The target is an acyl-CoA hydrolase from Planctomycetia, or possibly one domain of that enzyme. Its binding site combines a helix bearing both hydrophobic and charged side chains with a neighbouring strand whose backbone is open to pairing.

Target sequence: MSSPLTLSHRLVLPQDVNHHQTLYAGSLLKYALEAAYVTASQTVGPSANLVLRRVLNIECRRPVPLGTTVTIQGMPLYAARAYLVIGLVGEPWKTSRSVEEEAWLEGLMGFAQTDREGRPAPLPEDLVLGDPQELEVSDSMQKAWARILKRWKKLQTIR

Starting minibinder, 89 residues: MSRKEKFKKEVKEALRELKEKGIEDIEVMLEFLEKVGYLVNKYLGDEGKPYMSEPLQLEFKKKPDGTLELEVIIIDEDGNISIFNISVS

A model of the two together, with the target as the first chain:
């Protein structure tokens, strides 16, 4: 069984950059939440009614220049009865002027499933989780996903 | 007031607004995170550094008692770490 993986693609536009012509932190955080929400919604399906309860970690590791097309991988990593955790990794990128060989973004976000009254509601029993170790991706991406899994396991034992 | 103090003050104001609106609507959360990122860039980053590293680490949660907590960690190009913990009850 292949692991579920959601890809979110973004072109970094002039309105998305700071005065140094690199991706604005506000736009970056918005991209990350959008990617996580899309991933969570696809994982849950038509019954989704998701509230962002926690940003467990967002780590922006490298600047992203104007005109770069980036891809964020999203994967459901954990589900309890009414709680879903999404992992994110921003892929290495290359332009005619710049190369980034390492993952530029790592994230973990927790969503609560709710009913119409805002109370916890169960996730579907047929929900499918991903296993990043099954991904056929570059060494850089494998290492990024390994870091995310390690961080998630530490957060489970502490938080 | 210093840039770091201005950052904390404006983030706390954004958290108060978020607490009043609630976290249920994803559009509100998108606006909140975008605002936090704006404030990071405005007060904490980028002042003429040779490459604009954005080593930003962020955590957010709503506690059962309704308290909102935000932690922001910035690591500058020299490796110095700044940690901001802001909350509103």
């Amino acid at each position: 069984m292949s692991s579920p993986l959601t890809l979110s693609h973004r072109l970094v536009l002039p309105q998305d950059v700071n005065h140094h012509q690199t991706l604005y932190a506000g736009s970056l955080l918005k991209y990350a939440l959008e990617a996580a929400y899309v991933t969570a919604s696809q994982t849950v399906g038509p019954s989704a009614n998701l509230v962002l309860r926690r940003v467990l970690n967002i780590e922006c590791r490298r600047p992203v220049p104007l005109g770069t097309t980036v891809t964020i991988q999203g994967m459901p990593l954990y589900a309890a009865r009414a709680y879903l955790v999404i992992g994110l990794v921003g892929e290495p990128w290359k332009t005619s002027r710049s190369v980034e060989e390492e993952a530029w973004l790592e994230g973990l976000m927790g969503f609560a499933q709710t009913d119409r009254e805002g109370r916890p509601a169960p996730l579907p029993e047929d929900l499918v989780l991903g296993d990043p170790q099954e991904l056929e991706v570059s060494d850089s991406m494998q290492k990024a996903w390994a870091r995310i899994l390690k961080r998630w396991k530490k957060l489970q034992t502490i938080r | 007031m210093s840039r770091k103090e201005k950052f904390k003050k404006e983030v706390k104001e954004a958290l108060r607004e978020l607490k009043e609106k609630g976290i249920e609507d994803i559009e509100v959360m998108l606006e909140f995170l975008e605002k936090v990122g704006y404030l990071v860039n405005k007060y904490l980053g980028d002042e003429g550094k040779p490459y604009m590293s954005e080593p930003l680490q962020l955590e957010f949660k709503k506690k059962p008692d309704g308290t909102l907590e935000l932690e922001v960690i910035i690591i500058d190009e020299d490796g110095n770490i700044s940690i901001f913990n802001i909350s509103v009850s």

The binder's second helix lies against target Lys30, Leu33 and Tyr37, while its first strand pairs with the target between Arg53 and Cys60. All structures and changes in binding described here come from computation, not measurement.

The first mutant, Leu58Tyr, alters a strand residue that rests on target Leu29 and Val55 and shares a backbone hydrogen bond with Ile58. It comes out far behind the starting design in the prediction. No reliable placement of the binder emerges, possibly because the larger, more polar tyrosine does not fit this hydrophobic spot.

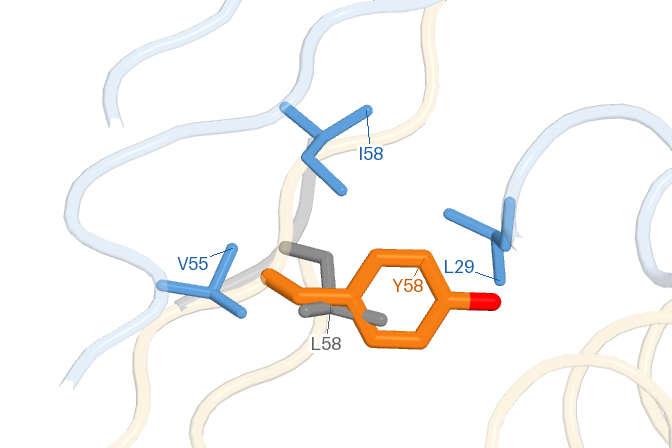
Leu58Tyr is overlaid on the earlier pose, with the old side chain gray, the new one orange, and target Leu29, Val55 and Ile58 blue. Each close-up shows one of several predicted models, with close polar atoms joined by dashes; the text counts only contacts that most of the models share.

Glu24Val + Glu34Tyr changes a loop residue touching target Val51 and a helix residue touching target Gly26 and Lys30. The prediction puts this mutant behind the starting design. Val24 only grazes Val51, and Tyr34 meets target Gly26 and Ser27 but leaves Lys30. Removing a negative charge beside that lysine may be costly, although either substitution could be responsible.

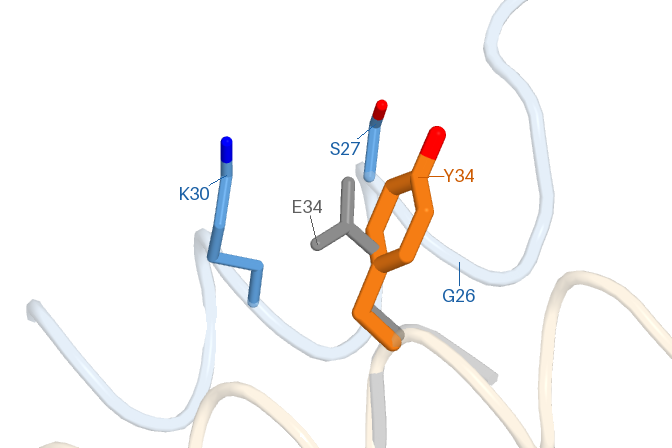
Glu34Tyr is shown with target Gly26, Ser27 and Lys30.

Ile23Trp enlarges a loop residue lying against target Val51 and Arg53. This mutant falls far behind in the prediction. The tryptophan keeps both contacts and adds target Leu52, while binder Lys62 now sits near the like-charged target Arg53. Repulsion or the strain of housing the ring may outweigh the added packing.

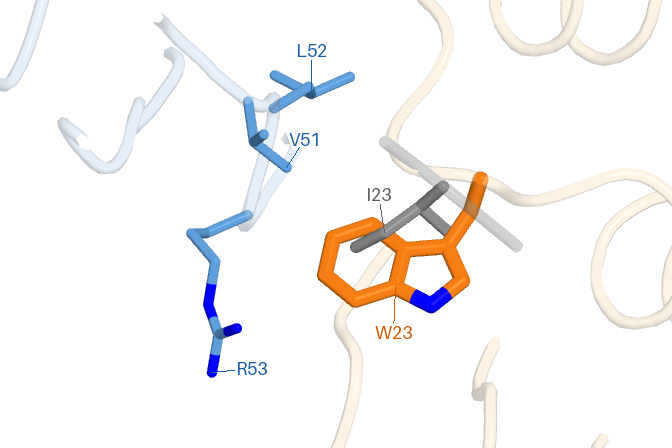
Ile23Trp is shown with target Val51, Leu52 and Arg53.

Glu54Tyr replaces a loop residue that only brushes target Cys60, Arg61 and Pro63. It comes out ahead in the prediction and becomes the best design so far. The tyrosine itself merely grazes target Ile58, but the binder shifts. Binder Leu56 takes over from Leu58 in bonding to the backbone of target Ile58, and binder Met29 and Leu33 gain packing with target Leu33 and Leu52, respectively. The benefit probably lies in this new alignment.

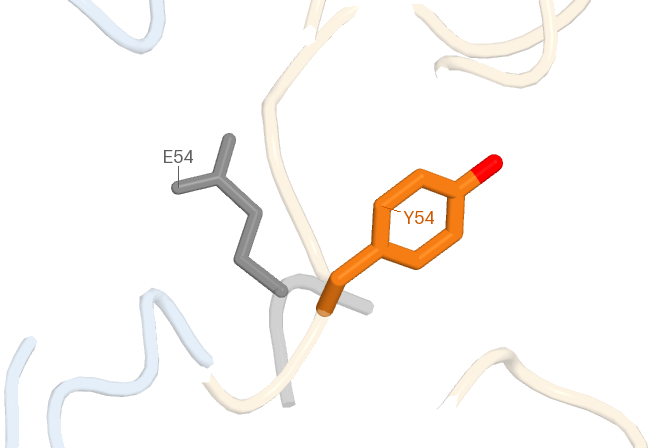
Glu54Tyr is shown with the old binder overlaid on the new pose.

On that background, Asn41Glu + Pro55Gln changes a helix residue now barely reaching target Ala25 and a strand residue resting on target Glu59. The pair moves ahead in the prediction, and both substitutions join Tyr54 in the best design so far. Glu41 contacts target Tyr24 and hydrogen-bonds to Asn18 and the backbone of Ala25. Gln55 hydrogen-bonds to target Asn57 and Arg151, and binder Gln57 also bonds to that asparagine. These polar contacts plausibly help, as may removing proline from a strand, but the two contributions are not separated.

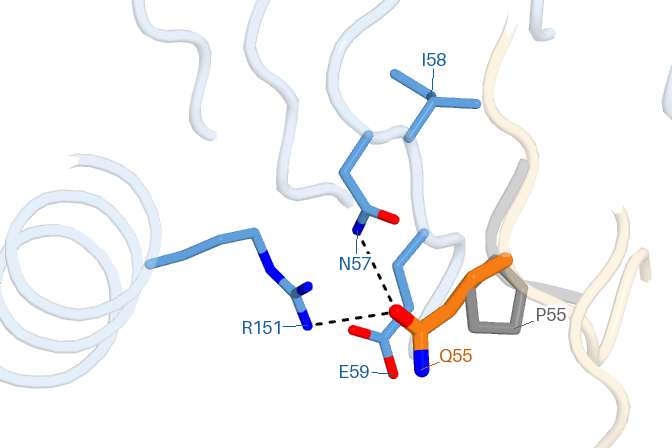
Pro55Gln is shown with target Asn57, Ile58, Glu59 and Arg151.

Glu59Asp shortens a strand side chain that lies against target Arg54. In the prediction it is level with the best design so far, and it is not kept. Asp59 retains the contact and forms a salt bridge with the arginine. Such charge pairs compete with water, which may explain the lack of gain.

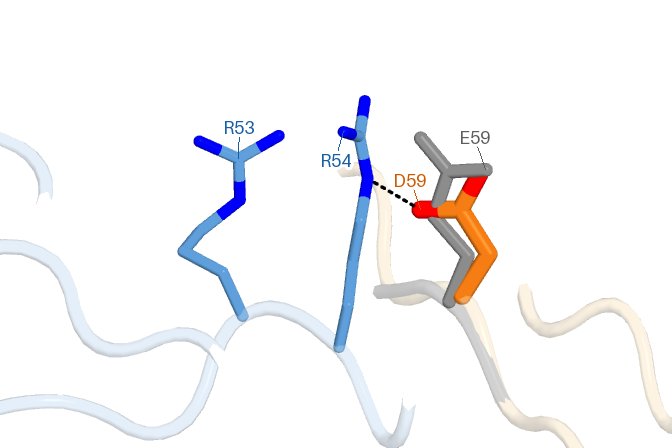
Glu59Asp is shown with target Arg53 and Arg54.

Ile23Met + Glu41Val alters the loop contact with target Val51 and the helix contact with target Asn18, Tyr24 and Ala25. The predicted standing hardly moves, and neither substitution is retained. Met23 still covers Val51, whereas Val41 loses the hydrogen bonds and only skims Ala25. This suggests that the Glu41 bonds are dispensable, and that position 23 accepts a flexible hydrophobic chain more readily than a bulky ring.

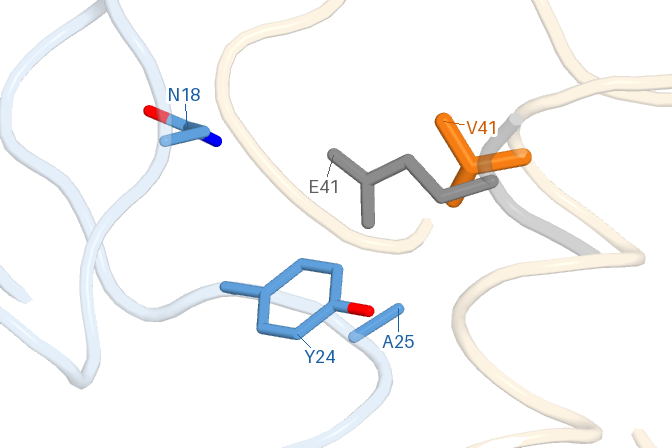
Glu41Val is shown with target Asn18, Tyr24 and Ala25.

Met29Trp + Leu56Gln replaces a helix residue packed against target Leu33 and Leu52 and a strand residue packed against target Leu29 and Ile58. The prediction leaves it far behind the best design so far. Trp29 keeps only Leu52, and Gln56 holds its backbone bond to Ile58 but loses its packing. Binder Gln55 and Gln57 also lose their bonds to target Asn57. Excess bulk at 29, a polar group in a hydrophobic setting at 56, or both could account for the drop.

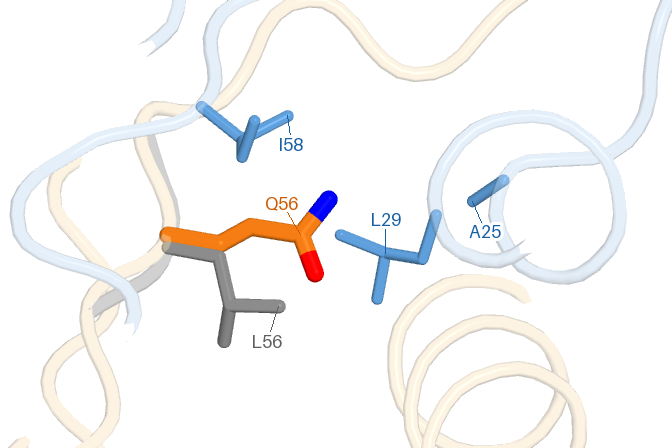
Leu56Gln is shown with target Ala25, Leu29 and Ile58.

Gly37Asp adds a side chain where the binder helix passes lightly over target Ala25, Gly26 and Leu29. The mutant lands far behind in the prediction. Asp37 presses on these residues, while binder Tyr38 loses target Tyr24 and binder Glu41 loses its bond to Ala25. The gap is probably too tight and too nonpolar for a carboxylate.

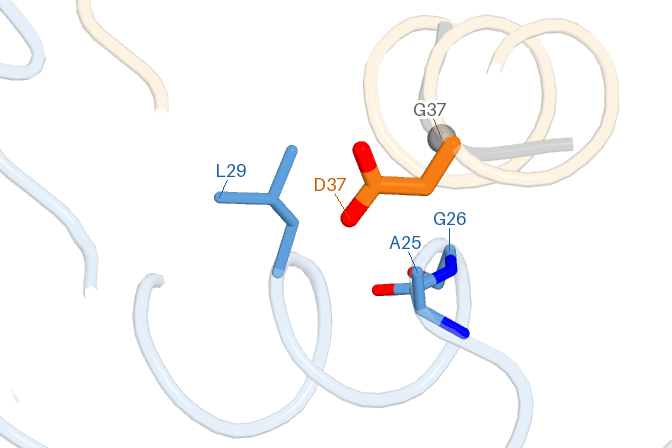
Gly37Asp is shown with target Ala25, Gly26 and Leu29.

Lys49Leu + Leu56Phe changes a loop residue whose backbone bonds to target His20, along with the strand residue on target Leu29 and Ile58. It comes out about even in the prediction and is set aside. Leu49 has no lasting contact, and neighbouring loop bonds disappear. Phe56 packs against target Leu29 and Val55 and keeps its backbone bond, so position 56 appears to tolerate a larger hydrophobic group.

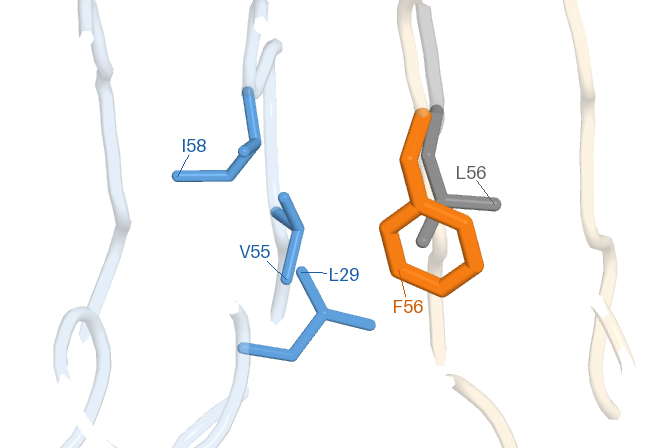
Leu56Phe is shown with target Leu29, Val55 and Ile58.

Tyr54Ala removes a loop ring that lightly touches target Ile58 and Glu59. The prediction is essentially unchanged, and Tyr54 stays. Alanine makes similarly faint contacts. The earlier gain at this position may therefore owe more to losing glutamate than to acquiring tyrosine.

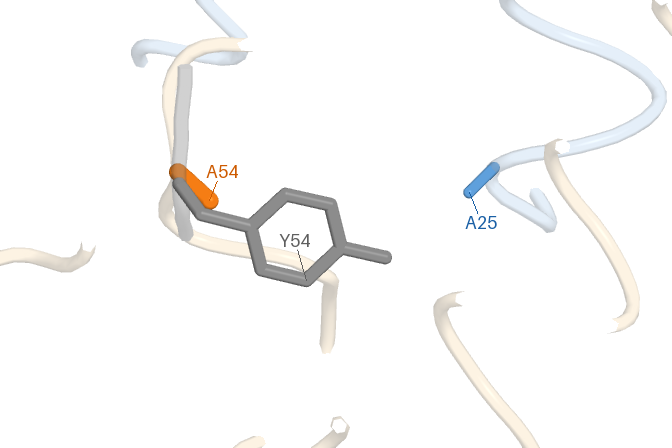
Tyr54Ala is shown with target Ala25.

Tyr51Thr + Gln57Pro alters a loop residue lying along target Cys60 to Pro63 and a strand residue that touches target Leu56 and bonds to Asn57. This pair trails far behind in the prediction. Both new residues make only glancing contacts, and binder Pro50 loses its bonds to target Asn18 and Thr22. Proline lacks an amide hydrogen and may distort the paired strand, though loss of the tyrosine could also contribute.

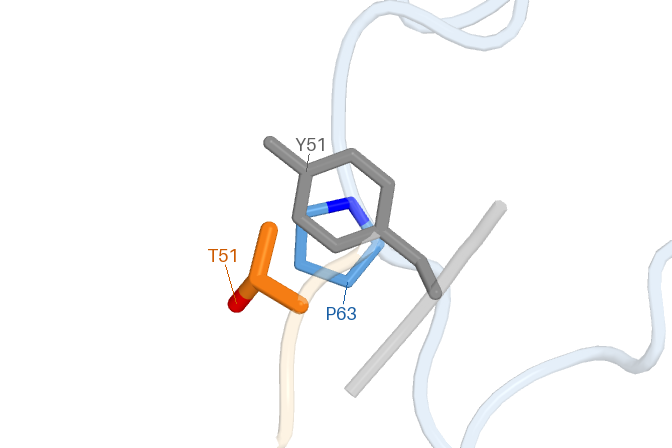
Tyr51Thr is shown with target Pro63, the old binder overlaid on the new pose.

Ile26Leu + Glu41Ala changes two helix residues, one against target Leu33 and Tyr37, the other engaging target Asn18, Tyr24 and Ala25. The mutant runs level in the prediction and is not adopted. Leu26 keeps the same partners, Ala41 makes no stable contact, and the nearby binder loop rearranges its backbone bonds. Again the glutamate seems unnecessary.

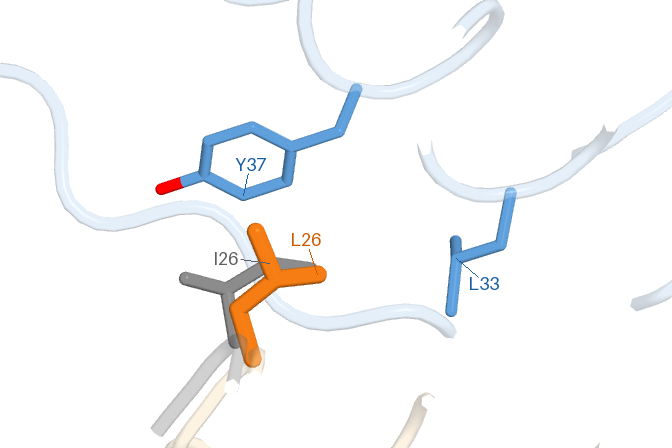
Ile26Leu is shown with target Leu33 and Tyr37.

Glu47Gln + Glu59Asp alters a loop residue bonded through its backbone to target His20 and the strand residue on target Arg54. It comes out neither ahead nor behind in the prediction and is dropped. Gln47 lets go, but binder Asp46 bonds to target His19 and His20. Asp59 forms salt bridges with target Arg53 and Arg54. With other loop contacts also lost, the gains and losses may cancel or may each be small.

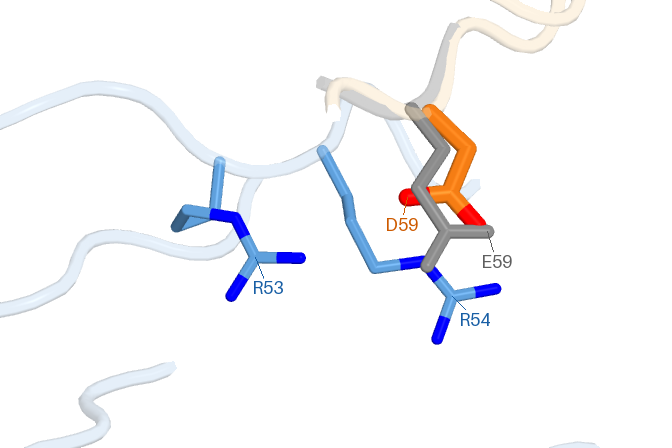
Glu59Asp appears beside target Arg53 and Arg54.

Tyr51Leu + Leu56Met replaces the ring along target Cys60 to Pro63 and the leucine on target Leu29 and Ile58. The prediction places it about level, leaving the best design so far unchanged. Leu51 has no persistent contact, though binder Met52 and Ser53 reach target Pro63 and Arg61. Met56 keeps the Leu29 contact and the backbone bond. Tyr51 thus looks replaceable, which points toward proline as the problem in Tyr51Thr + Gln57Pro without proving it.

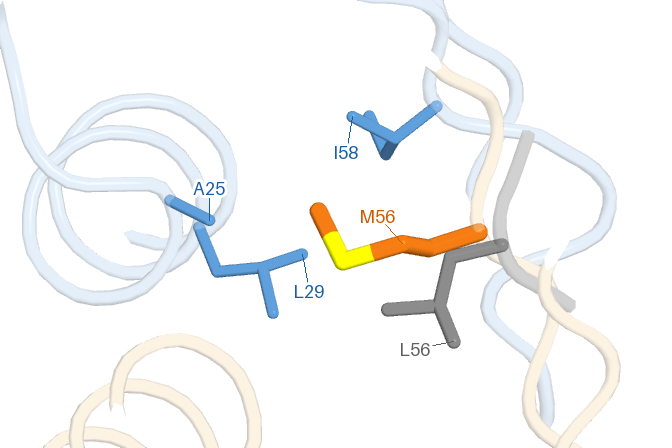
Leu56Met is shown with target Ala25, Leu29 and Ile58.

Ile26Leu alone reshapes the helix side chain against target Leu33 and Tyr37. It finishes even in the prediction and is not kept. Leucine preserves both contacts, so either isomer appears to suit this patch. It is therefore unlikely to have masked a penalty from Glu41Ala earlier.

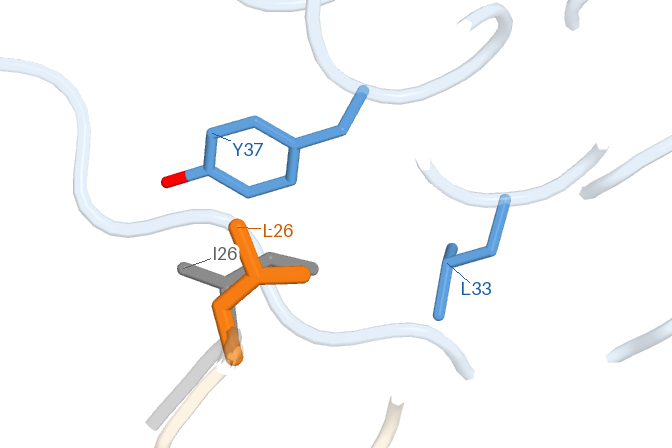
Ile26Leu appears beside target Leu33 and Tyr37.

Val36Leu enlarges a helix residue that has no consistent contact with the target. Predicted binding stays much the same, and valine is retained. Leu36 does not engage the target either, which probably explains the indifference.

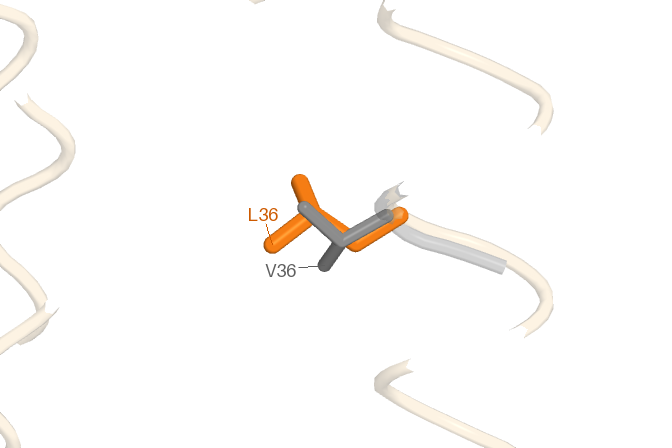
Val36Leu is shown with no target residue near enough to draw.

Leu33Trp + Pro50Gln changes a helix residue against target Leu33 and Leu52 and a loop residue that touches target His20 and bonds through its backbone to Asn18 and Thr22. The mutant comes out far behind in the prediction. Trp33 adds target Leu29, but binder Ile23, Ile26 and Met29 each lose a hydrophobic contact, and Gln50 lacks the proline's bonds. The ring may wedge the helix away, the loop may loosen, or both.

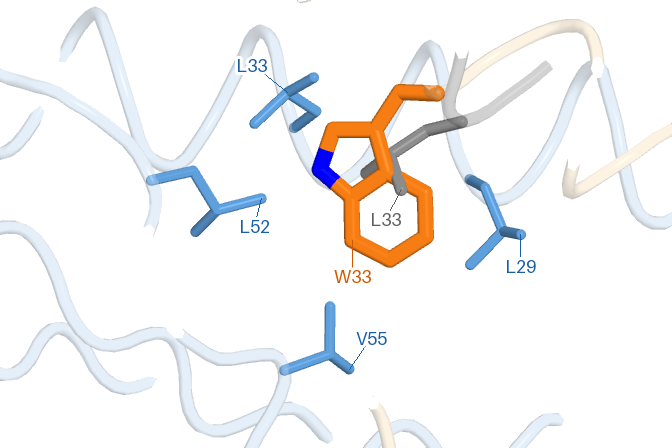
Leu33Trp is shown with target Leu29, Leu33, Leu52 and Val55.

The best design overall carries Glu54Tyr + Asn41Glu + Pro55Gln and comes out far ahead of the start in the prediction, with a confidently modelled interface.

Final sequence: MSRKEKFKKEVKEALRELKEKGIEDIEVMLEFLEKVGYLVEKYLGDEGKPYMSYQLQLEFKKKPDGTLELEVIIIDEDGNISIFNISVS

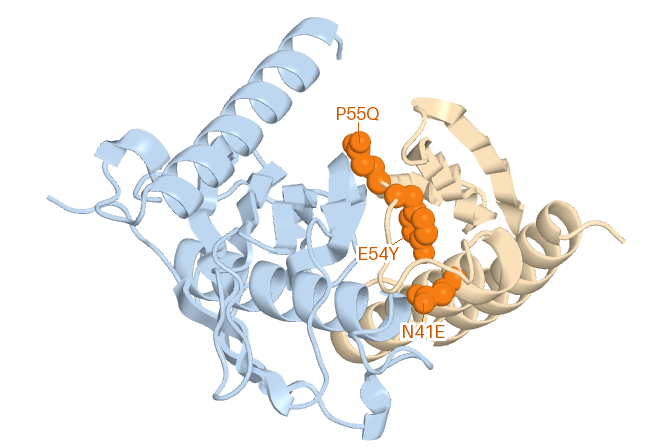
The final complex is shown with the target pale blue, the binder pale orange, and the side chains that differ from the start as orange spheres.

For this target, the predictions favor a binder that pairs with the exposed strand and covers the adjoining hydrophobic surface. Binder Leu56, Leu58 and Phe60 form backbone bonds with target Ile58, Val55 and Arg53, while binder positions 23, 26, 29, 30 and 33 supply medium-sized hydrophobic side chains. Position 56 accommodates leucine, methionine or phenylalanine, and glycine suits the close approach at 37. Around this core, the favored design has Glu34 beside target Lys30, an uncharged residue at 54, and Gln55 and Gln57 bonding to target Asn57. Binder positions 36, 41, 47, 49 and 59 tolerate the substitutions tried in the improved design, and extra salt bridges from 59 bring no predicted gain.

The clearest things to avoid are aspartate at binder position 37 and, at least in the starting pose, tryptophan at 23 and tyrosine at 58. Tryptophan at 29 or 33, glutamine at 50 or 56, proline at 57 and tyrosine at 34 are also suspect, although each falls behind in the prediction alongside a second substitution and is not tested alone.